# A helical minibinder against 5-formyltetrahydrofolate cyclo-ligase

The surface covered by the binder consists of one face of a helix, two neighbouring loops and a small part of a strand. It belongs to 5-formyltetrahydrofolate cyclo-ligase from a Myxococcales bacterium, and the 90-residue minibinder meets it with its second and third helices. All structures here are computer models, and every effect on binding is a prediction drawn from them, not a measurement.

Target sequence: MDTEVFEESAMREEKQRLRRAQRDRRNGHHREYWLRVGRAITGRVARFLLGRPRLMVGVYNALPDEPVIAPLPHATAFPRVEGREIHFHECHQDRLRPGAFGIEEPPIGAPIVHPDVILVPGLAFAEDGSRLGRGQGFYDRYLATHETLSIGVVDEAGLLASVPREAHDARMDVIVTQDRVLDRKDTGI

Starting binder sequence: LRERLEELFAEIQRIADRVENDDLSERQLERAWDAAAGIWIAIEEVKEASGGELDELVDEAFERVVALLATIFAGLREKDAERARRERRR

Here is the predicted structure of the unmutated complex.
């Protein structure tokens, strides 16, 4: 095994160990925790974007162990998974419909849009903008091909000193927890 | 502080009534957005000053100003769509 293959294997194992640790930590919280954290994050995101009324914001539909984002004052779009990609469809949260496998999705026929800002979920983040996702790469691929401001969203305990990052992994422009906003690029908002 | 929140609720309602009932221009909607954003900041000041004592009312005030901002934004989107329709007809 050459050095490069060995290092890739070690990084993959470290990511998997960290994913398990973060899933275990997050599963220790009831739904009420994620609602409370989500309300705080929503307020911070809304305040962060308050000077720009015309933004379209891509929002994720929260899994049981993710902060639940409350309605924002801006226009919203929600993702649908199609193959290996995600596409955002303009939709208000009240118009989401049950999708395949019990995950809410925008109605069929809702127009595809390209949000100005997207809220990006993850298992953990670091202050340098690194994100540990669930391993599917949907957001990394989306961000590689779209000009959009990325806001990583996580509870404060999921903000770590470091997160293993490969060169093709996207870095978040901003990270928001229930406790703070970390604006890495001076986005001017 | 409770009296201050009641004033902010009334101001939110006044702006909401104008946005709903008056045919505001785009510039008037932008000013309404700025006013609602100022109310958001005032609610934050009350939250900090109250030390948690008024959290239920503060949370309601935030919910109301978010709804107001969303209503103003819908109006701004309609103005943008009207402009786009006029440009396509040319």
């Amino acid at each position: 095994m050459d050095t490069e293959v060995f290092e890739e294997s070690a990084m993959r194992e470290e990511k998997q160990r960290l994913r398990r640790a973060q899933r275990d930590r997050r599963n220790g919280h009831h739904r009420e925790y994620w609602l409370r954290v989500g309300r705080a994050i929503t307020g911070r995101v809304a305040r962060f974007l308050l000077g720009r009324p015309r933004l379209m914001v891509g929002v994720y539909n929260a899994l049981p162990d993710e902060p639940v984002i409350a309605p924002l004052p801006h226009a919203t779009a929600f993702p649908r998974v199609e193959g290996r990609e995600i596409h955002f469809h303009e939709c208000h949260q009240d118009r989401l419909r049950p999708g395949a496998f019990g995950i809410e999705e925008p109605p069929i026929g809702a127009p595809i849009v390209h949000p100005d800002v997207i809220l990006v979920p993850g298992l953990a983040f670091a202050e340098d903008g690194s994100r540990l996702g669930r391993g599917q790469g949907f957001y990394d691929r989306y961000l590689a091909t779209h000009e959009t401001l990325s806001i990583g969203v996580v509870d404060e305990a999921g903000l770590l000193a470091s997160v293993p990052r490969e060169a093709h992994d996207a870095r978040m422009d901003v990270i928001v927890t229930q406790d703070r906003v970390l604006d890495r690029k001076d986005t001017g908002i | 502080l409770r009296e201050r929140l009641e004033e902010l609720f009334a101001e939110i309602q006044r702006i909401a009534d104008r946005v709903e009932n008056d045919d505001l221009s785009e510039r008037q909607l932008e000013r309404a957005w700025d006013a609602a954003a100022g109310i958001w900041i005032a609610i934050e000041e009350v939250k900090e000053a109250s030390g948690g004592e008024l959290d239920e009312l503060v949370d309601e005030a935030f919910e109301r100003v978010v709804a107001l901002l969303a209503t103003i934004f819908a109006g701004l989107r309609e103005k943008d769509a009207e402009r786009a329709r006029r440009e396509r007809r040319r």

The target helix presents Gly43, Ala46, Arg47 and Leu50, while the loops carry Pro53 to Met56 and Pro71 to Ala75. Each design changes the binder alone and is compared with the current lead, initially the starting sequence.

## The target helix and adjoining loops

The first design, A37H, alters a helix 2 alanine that rests against target Leu50. All told, the variant is predicted to bind much more weakly. It cannot be placed reliably on the target, perhaps because an imidazole ring needs more room than this position offers.

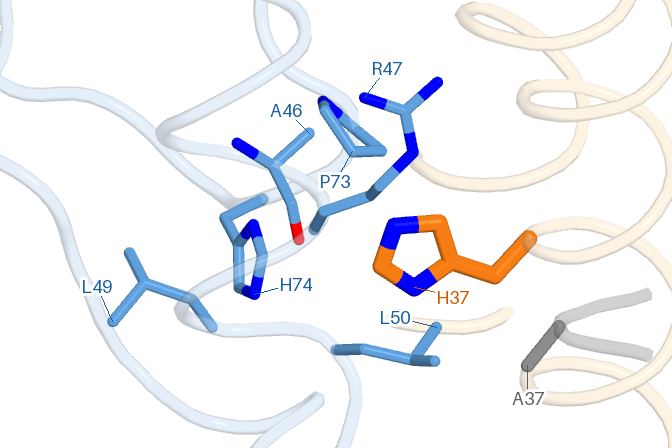
A37H near target Ala46, Arg47 and Leu50, with the old side chain in gray, the new one in orange and target residues in blue. The close-ups each come from a single predicted structure, whose polar contacts are dashed; the description keeps to bonds found in a majority of the models.

F73W/L76H changes helix 3, where binder Phe73 touches target Pro53, Arg54, His74 and Ala75, and binder Leu76 meets Pro53. The pair sharply weakens predicted affinity and leaves the binding geometry uncertain. Either the larger indole or the more polar histidine could disturb the fit around the target proline.

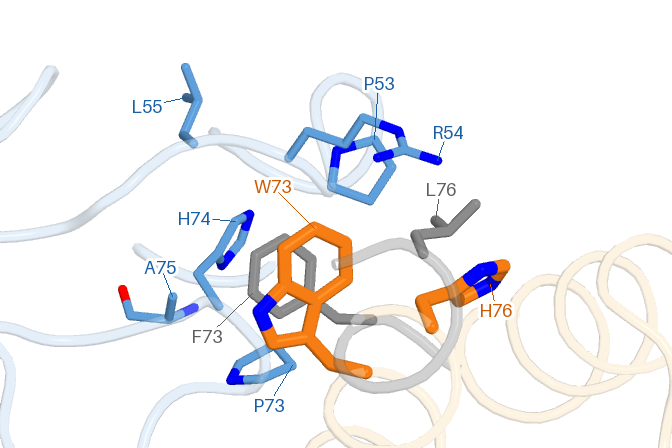
F73W/L76H beside target Pro53, Arg54, His74 and Ala75.

V66P/L76P replaces binder Val66, which grazes target Pro71 and Pro73, together with Leu76, the neighbour of target Pro53. Introduced into the current lead, these changes produce a large loss in computed binding. No dependable complex emerges. Proline lacks the amide hydrogen needed for helical hydrogen bonding, so helix 3 is probably distorted.

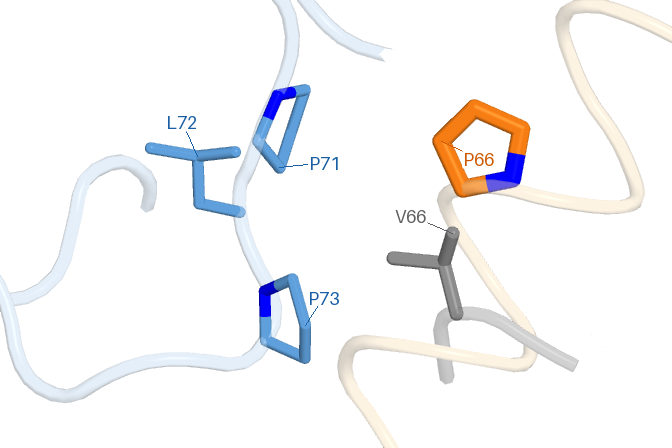
V66P facing target Pro71, Leu72 and Pro73.

In E20R/W40F, binder Glu20 of helix 1 has no lasting contact with the target, whereas Trp40 of helix 2 lies across target Gly43, Ala46, Arg47 and Leu50. The variant is expected to bind more strongly and becomes the current lead. Phe40 covers the same residues, and Arg20 stays clear of the interface. The smaller ring may sit more comfortably on the helix, although an indirect effect of the charge reversal cannot be excluded.

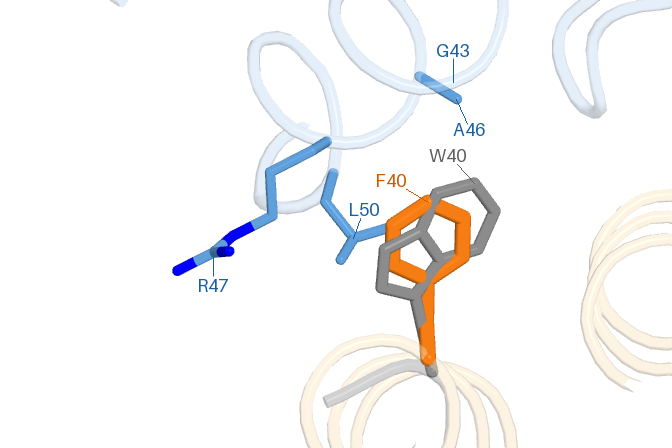
W40F against target Gly43, Ala46, Arg47 and Leu50.

## The neighbours of target Leu50 and Pro73

L69I rearranges a helix 3 side chain that leans on target Pro73. The change greatly reduces modelled affinity, and the binder's position becomes unclear. Isoleucine is as large and as hydrophobic as leucine, which points to shape: branching next to the backbone may compromise either the helix or its contact with the proline.

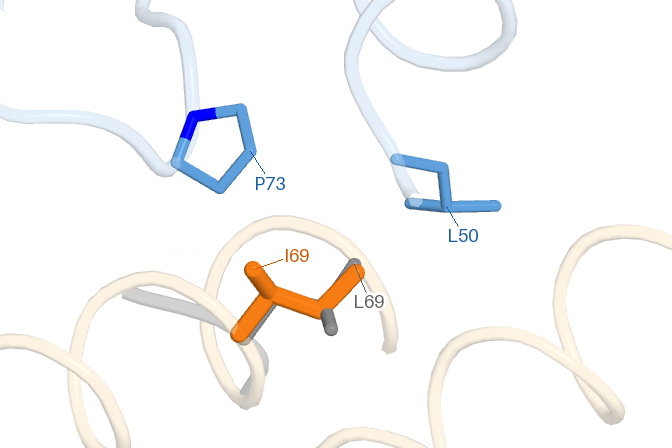
L69I near target Leu50 and Pro73, with the variant superimposed on the earlier design's pose.

A37S adds a hydroxyl to the binder alanine beside target Leu50. In the current lead, it produces essentially no net change in predicted binding and is not retained. Ser37 still touches Leu50, suggesting that a little polarity is acceptable if the side chain stays small.

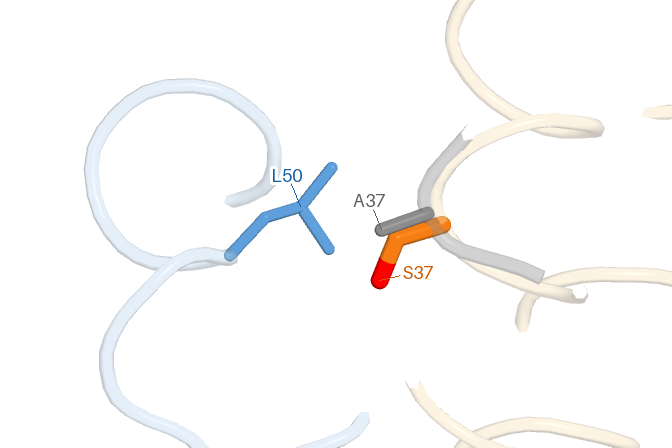
A37S next to target Leu50.

A37I/E44Y/F73L spans both contacting helices. Binder Ala37 adjoins target Leu50, Glu44 lies along target Arg47 and forms a salt bridge with it, and Phe73 covers target Pro53, Arg54, His74 and Ala75. Taken together, the changes are predicted to make binding far weaker, and no trustworthy arrangement is found. Added bulk at 37, lost charge at 44 and a missing ring at 73 are all plausible causes.

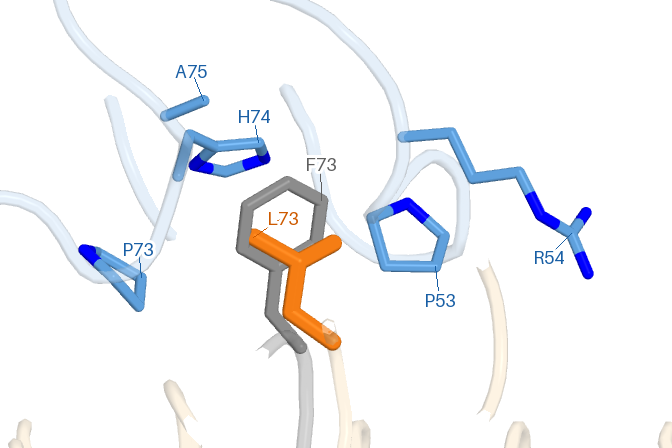
F73L among target Pro53, Arg54, His74 and Ala75.

L69V/D80V replaces the binder leucine on target Pro73 and the helix 3 aspartate that pairs with target Arg54. Computed affinity falls, and the pose is poorly defined. Valine branches next to the backbone as isoleucine does, consistent with a shape requirement at 69, but the removal of the acid could matter as much.

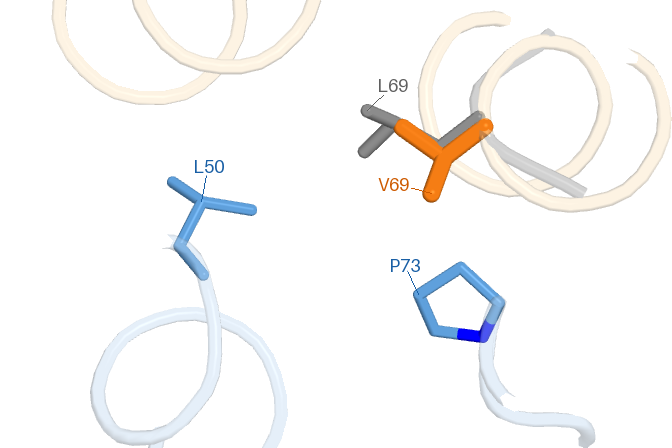
L69V near target Leu50 and Pro73, with the variant superimposed on the earlier design's pose.

A37F puts an aromatic ring in place of the binder methyl group facing target Leu50. The result is a large loss in expected binding, with no well-determined complex. Since histidine and phenylalanine both fare poorly while serine is tolerated, size appears to matter more here than polarity.

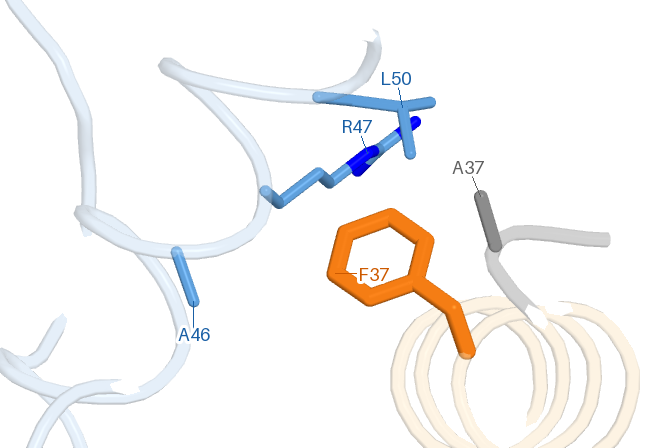
A37F beside target Ala46, Arg47 and Leu50.

## Around target Pro53 and His74

W33M alters a helix 2 tryptophan that hydrogen-bonds to the backbone of target Leu50 and touches Leu50, Pro53, Pro73 and His74. This variant is predicted to bind much more strongly and becomes the current lead. Met33 touches only Pro53, but its neighbours rearrange. Binder Leu69 reaches target Leu50, binder Arg77 meets Ala75, and binder Phe73 trades Arg54 and Ala75 for target Pro73. The salt bridge from binder Glu30 to target Arg54 disappears. A flexible methionine may relieve crowding beside Phe73, allowing helix 3 to settle better.

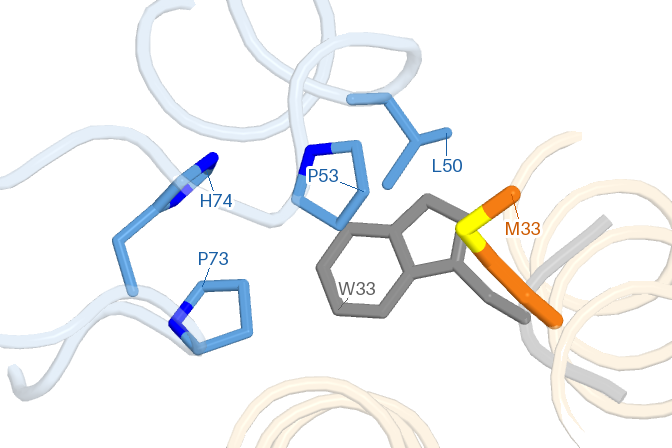
W33M with target Leu50, Pro53, Pro73 and His74.

F9M/M33W changes binder Phe9, a helix 1 residue with no persistent target contact, and restores tryptophan where Met33 touches target Pro53. The combination markedly weakens predicted affinity. Met9 remains off the interface, while Trp33 recovers its hydrogen bond and its contacts with target Leu50 and His74, and the Glu30 salt bridge returns. Binder Phe73 moves from target Pro73 back to Ala75, which binder Arg77 releases. This largely undoes the preceding rearrangement, fitting the crowding explanation, though F9M may also affect the fold.

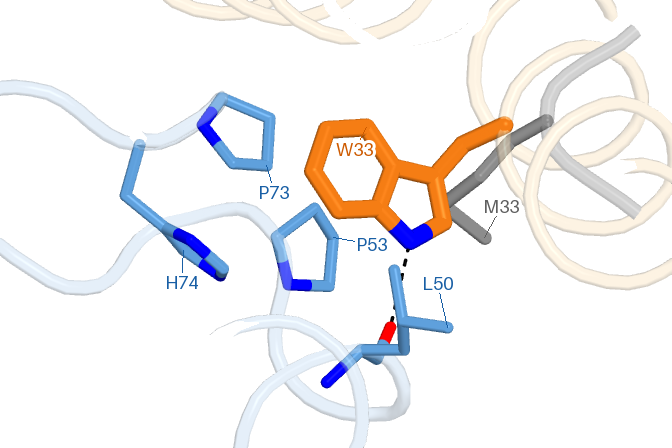
M33W with target Leu50, Pro53, Pro73 and His74.

D59E/V66A/R77K lies wholly in helix 3, where binder Asp59 just brushes target Arg39, Val66 contacts target Pro73 and Arg77 rests on target Ala75. Applied to the current lead, it produces a steep loss in computed binding, and the placement becomes doubtful. Although all charges are preserved, alanine offers less nonpolar surface and lysine lacks the flat guanidinium group. The individual effects cannot be separated.

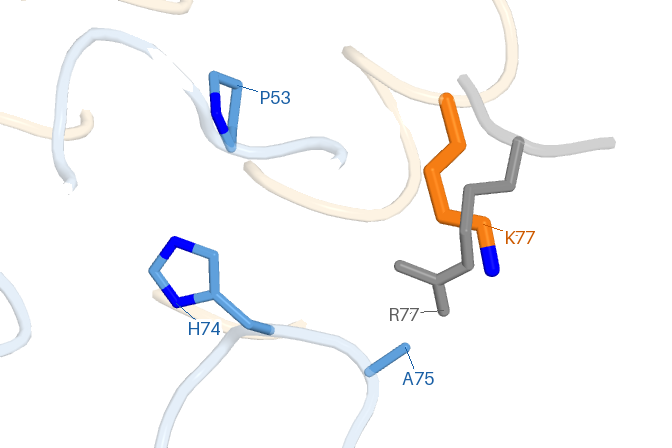
R77K near target Pro53, His74 and Ala75.

F73Q exchanges the binder ring that contacts target Pro53, Pro73 and His74 for an amide. The variant is expected to bind far more weakly and adopts no reliable pose. With methionine at binder position 33, losing the ring may leave too little nonpolar bulk against these loops.

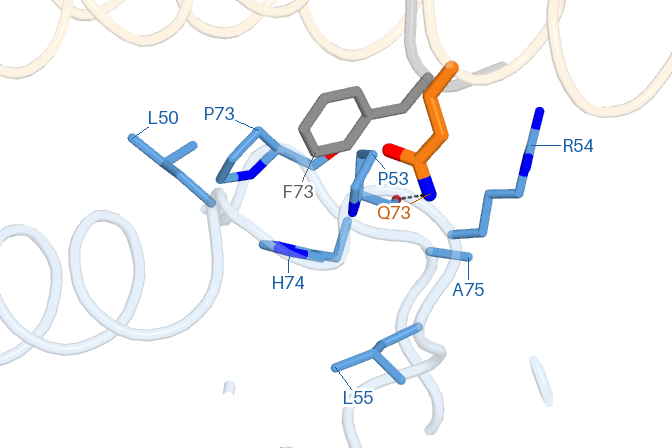
F73Q among target Pro53, Leu55, Pro73, His74 and Ala75.

L76A shortens the binder leucine that lies against target Pro53. It lowers modelled affinity. Ala76 misses the proline and only skims target Arg54, and binder Glu26 loses its salt bridge to that arginine. The leucine therefore seems both to cover Pro53 and to steady this end of the interface.

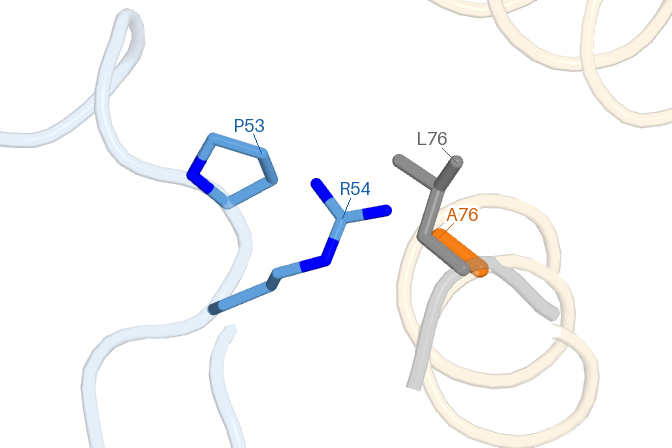
L76A beside target Pro53 and Arg54.

## The target's arginines and loop surface

E44D/A70E shortens the binder glutamate that lies along target Arg47 and pairs with its charge, and replaces binder Ala70, a helix 3 contact of target Pro73. The changes produce a large loss in predicted binding. Asp44 keeps the salt bridge but no longer nestles against the arginine, while Glu70 retains Pro73 and adds a hydrogen bond to target His92. Lost packing at 44, or the cost of partly burying a charge at 70, may outweigh the new bond.

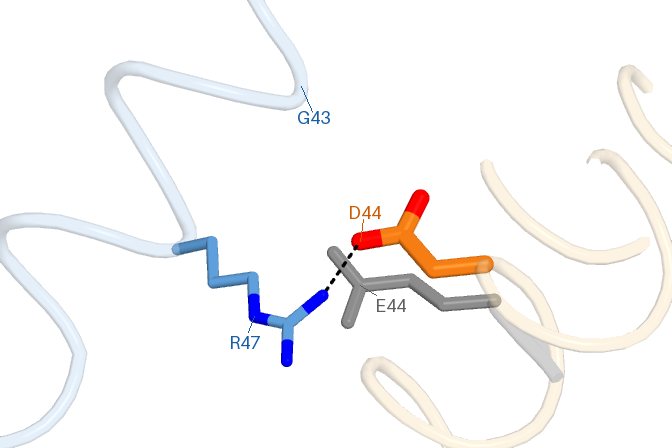
E44D near target Gly43 and Arg47.

E26K/E44K/D80S removes binder acids that form salt bridges, Glu26 and Asp80 with target Arg54 and Glu44 with target Arg47. All told, computed binding is much weaker, and the complex is ill defined. Electrostatics offers a likely explanation, since the lysines bring positive charge toward the arginines and serine supplies no countercharge.

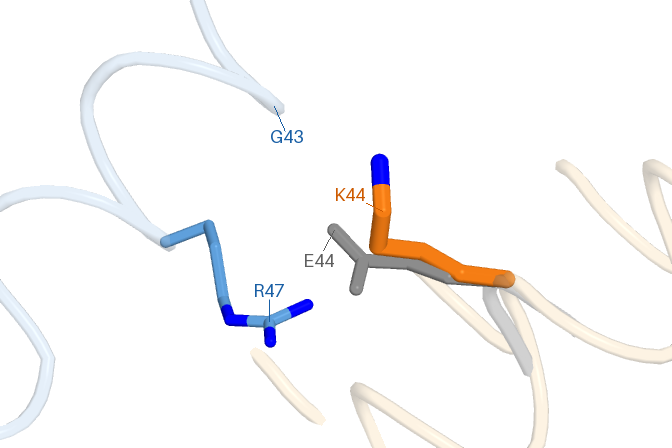
E44K near target Gly43 and Arg47, with the variant superimposed on the earlier design's pose.

E44A/V66M replaces the binder's partner for target Arg47 and its valine on target Pro73. Predicted affinity drops steeply, with no convincing placement. Alanine cannot form the salt bridge, and methionine may be too long for its site. Every change tried at 44 accompanies a loss, but none is tested alone.

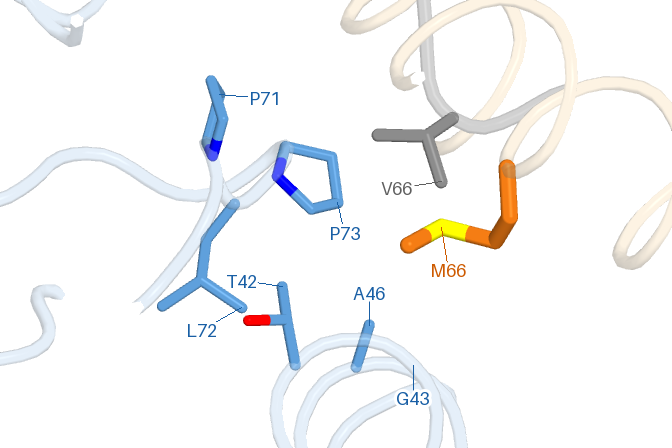
E44A/V66M, showing the V66M change near target Ala46, Pro71, Leu72 and Pro73.

V19L/M33W/F73Q combines a change at binder Val19, which has no regular target contact from helix 1, with changes at Met33, on target Pro53, and Phe73, on target Pro53, Pro73 and His74. Introduced into the current lead, it produces a gain in predicted binding and is kept. Leu19 stays away from the target. Trp33 again hydrogen-bonds to the Leu50 backbone and touches Leu50, Pro53 and His74, while Gln73 lies against His74 and hydrogen-bonds to the backbone of target Pro53, Leu55 and Ala75. Binder Glu30 regains target Arg54, although binder Arg83 now approaches that like charge and binder Leu69 leaves target Leu50.

M33W and F73Q each appeared earlier in designs with large predicted losses, so they probably depend on one another. Tryptophan may supply the bulk that glutamine lacks, while the slimmer glutamine leaves it room and satisfies exposed backbone groups. A contribution from V19L remains possible.

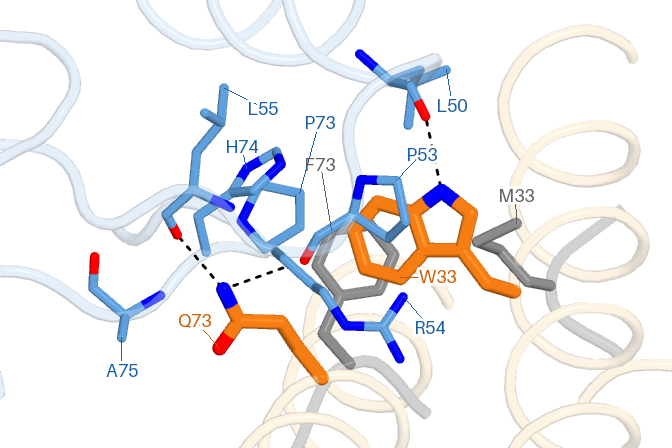
F73Q/M33W among target Leu50, Pro53, Leu55, His74 and Ala75.

## What the target asks of a binder

The best design overall carries V19L/E20R/W40F/F73Q relative to the start. Its interface is modelled with confidence, and its predicted binding is far stronger than that of the starting binder.

Final binder sequence: LRERLEELFAEIQRIADRLRNDDLSERQLERAWDAAAGIFIAIEEVKEASGGELDELVDEAFERVVALLATIQAGLREKDAERARRERRR

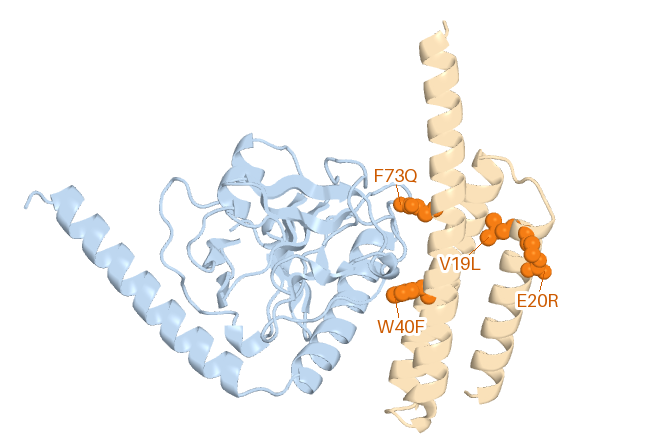
The whole final complex, with the target in pale blue, the binder in pale orange and side chains that differ from the start as orange spheres.

The predictions favor a closely fitted nonpolar centre. Over the target helix, this means a small residue at binder position 37, Phe40 and the unvaried Ile41. Over the loops, it means leucine at 69 for target Pro73 and at 76 for target Pro53, with Val66, Ala70 and Arg77 retained on less direct evidence. Binder positions 33 and 73 are best chosen together: tryptophan with glutamine features in the best design, and methionine with phenylalanine is the next choice.

At the margins, the predictions favor acids facing the target's arginines, with binder Glu44 at Arg47 and binder Glu26, Glu30 and Asp80 around Arg54, although none is tested in isolation. They disfavor bulk at 37, branching next to the backbone at 69, truncation at 76, prolines within helix 3 and positive charge opposite the arginines. At 33 and 73, they argue against both two aromatic side chains together and methionine paired with glutamine.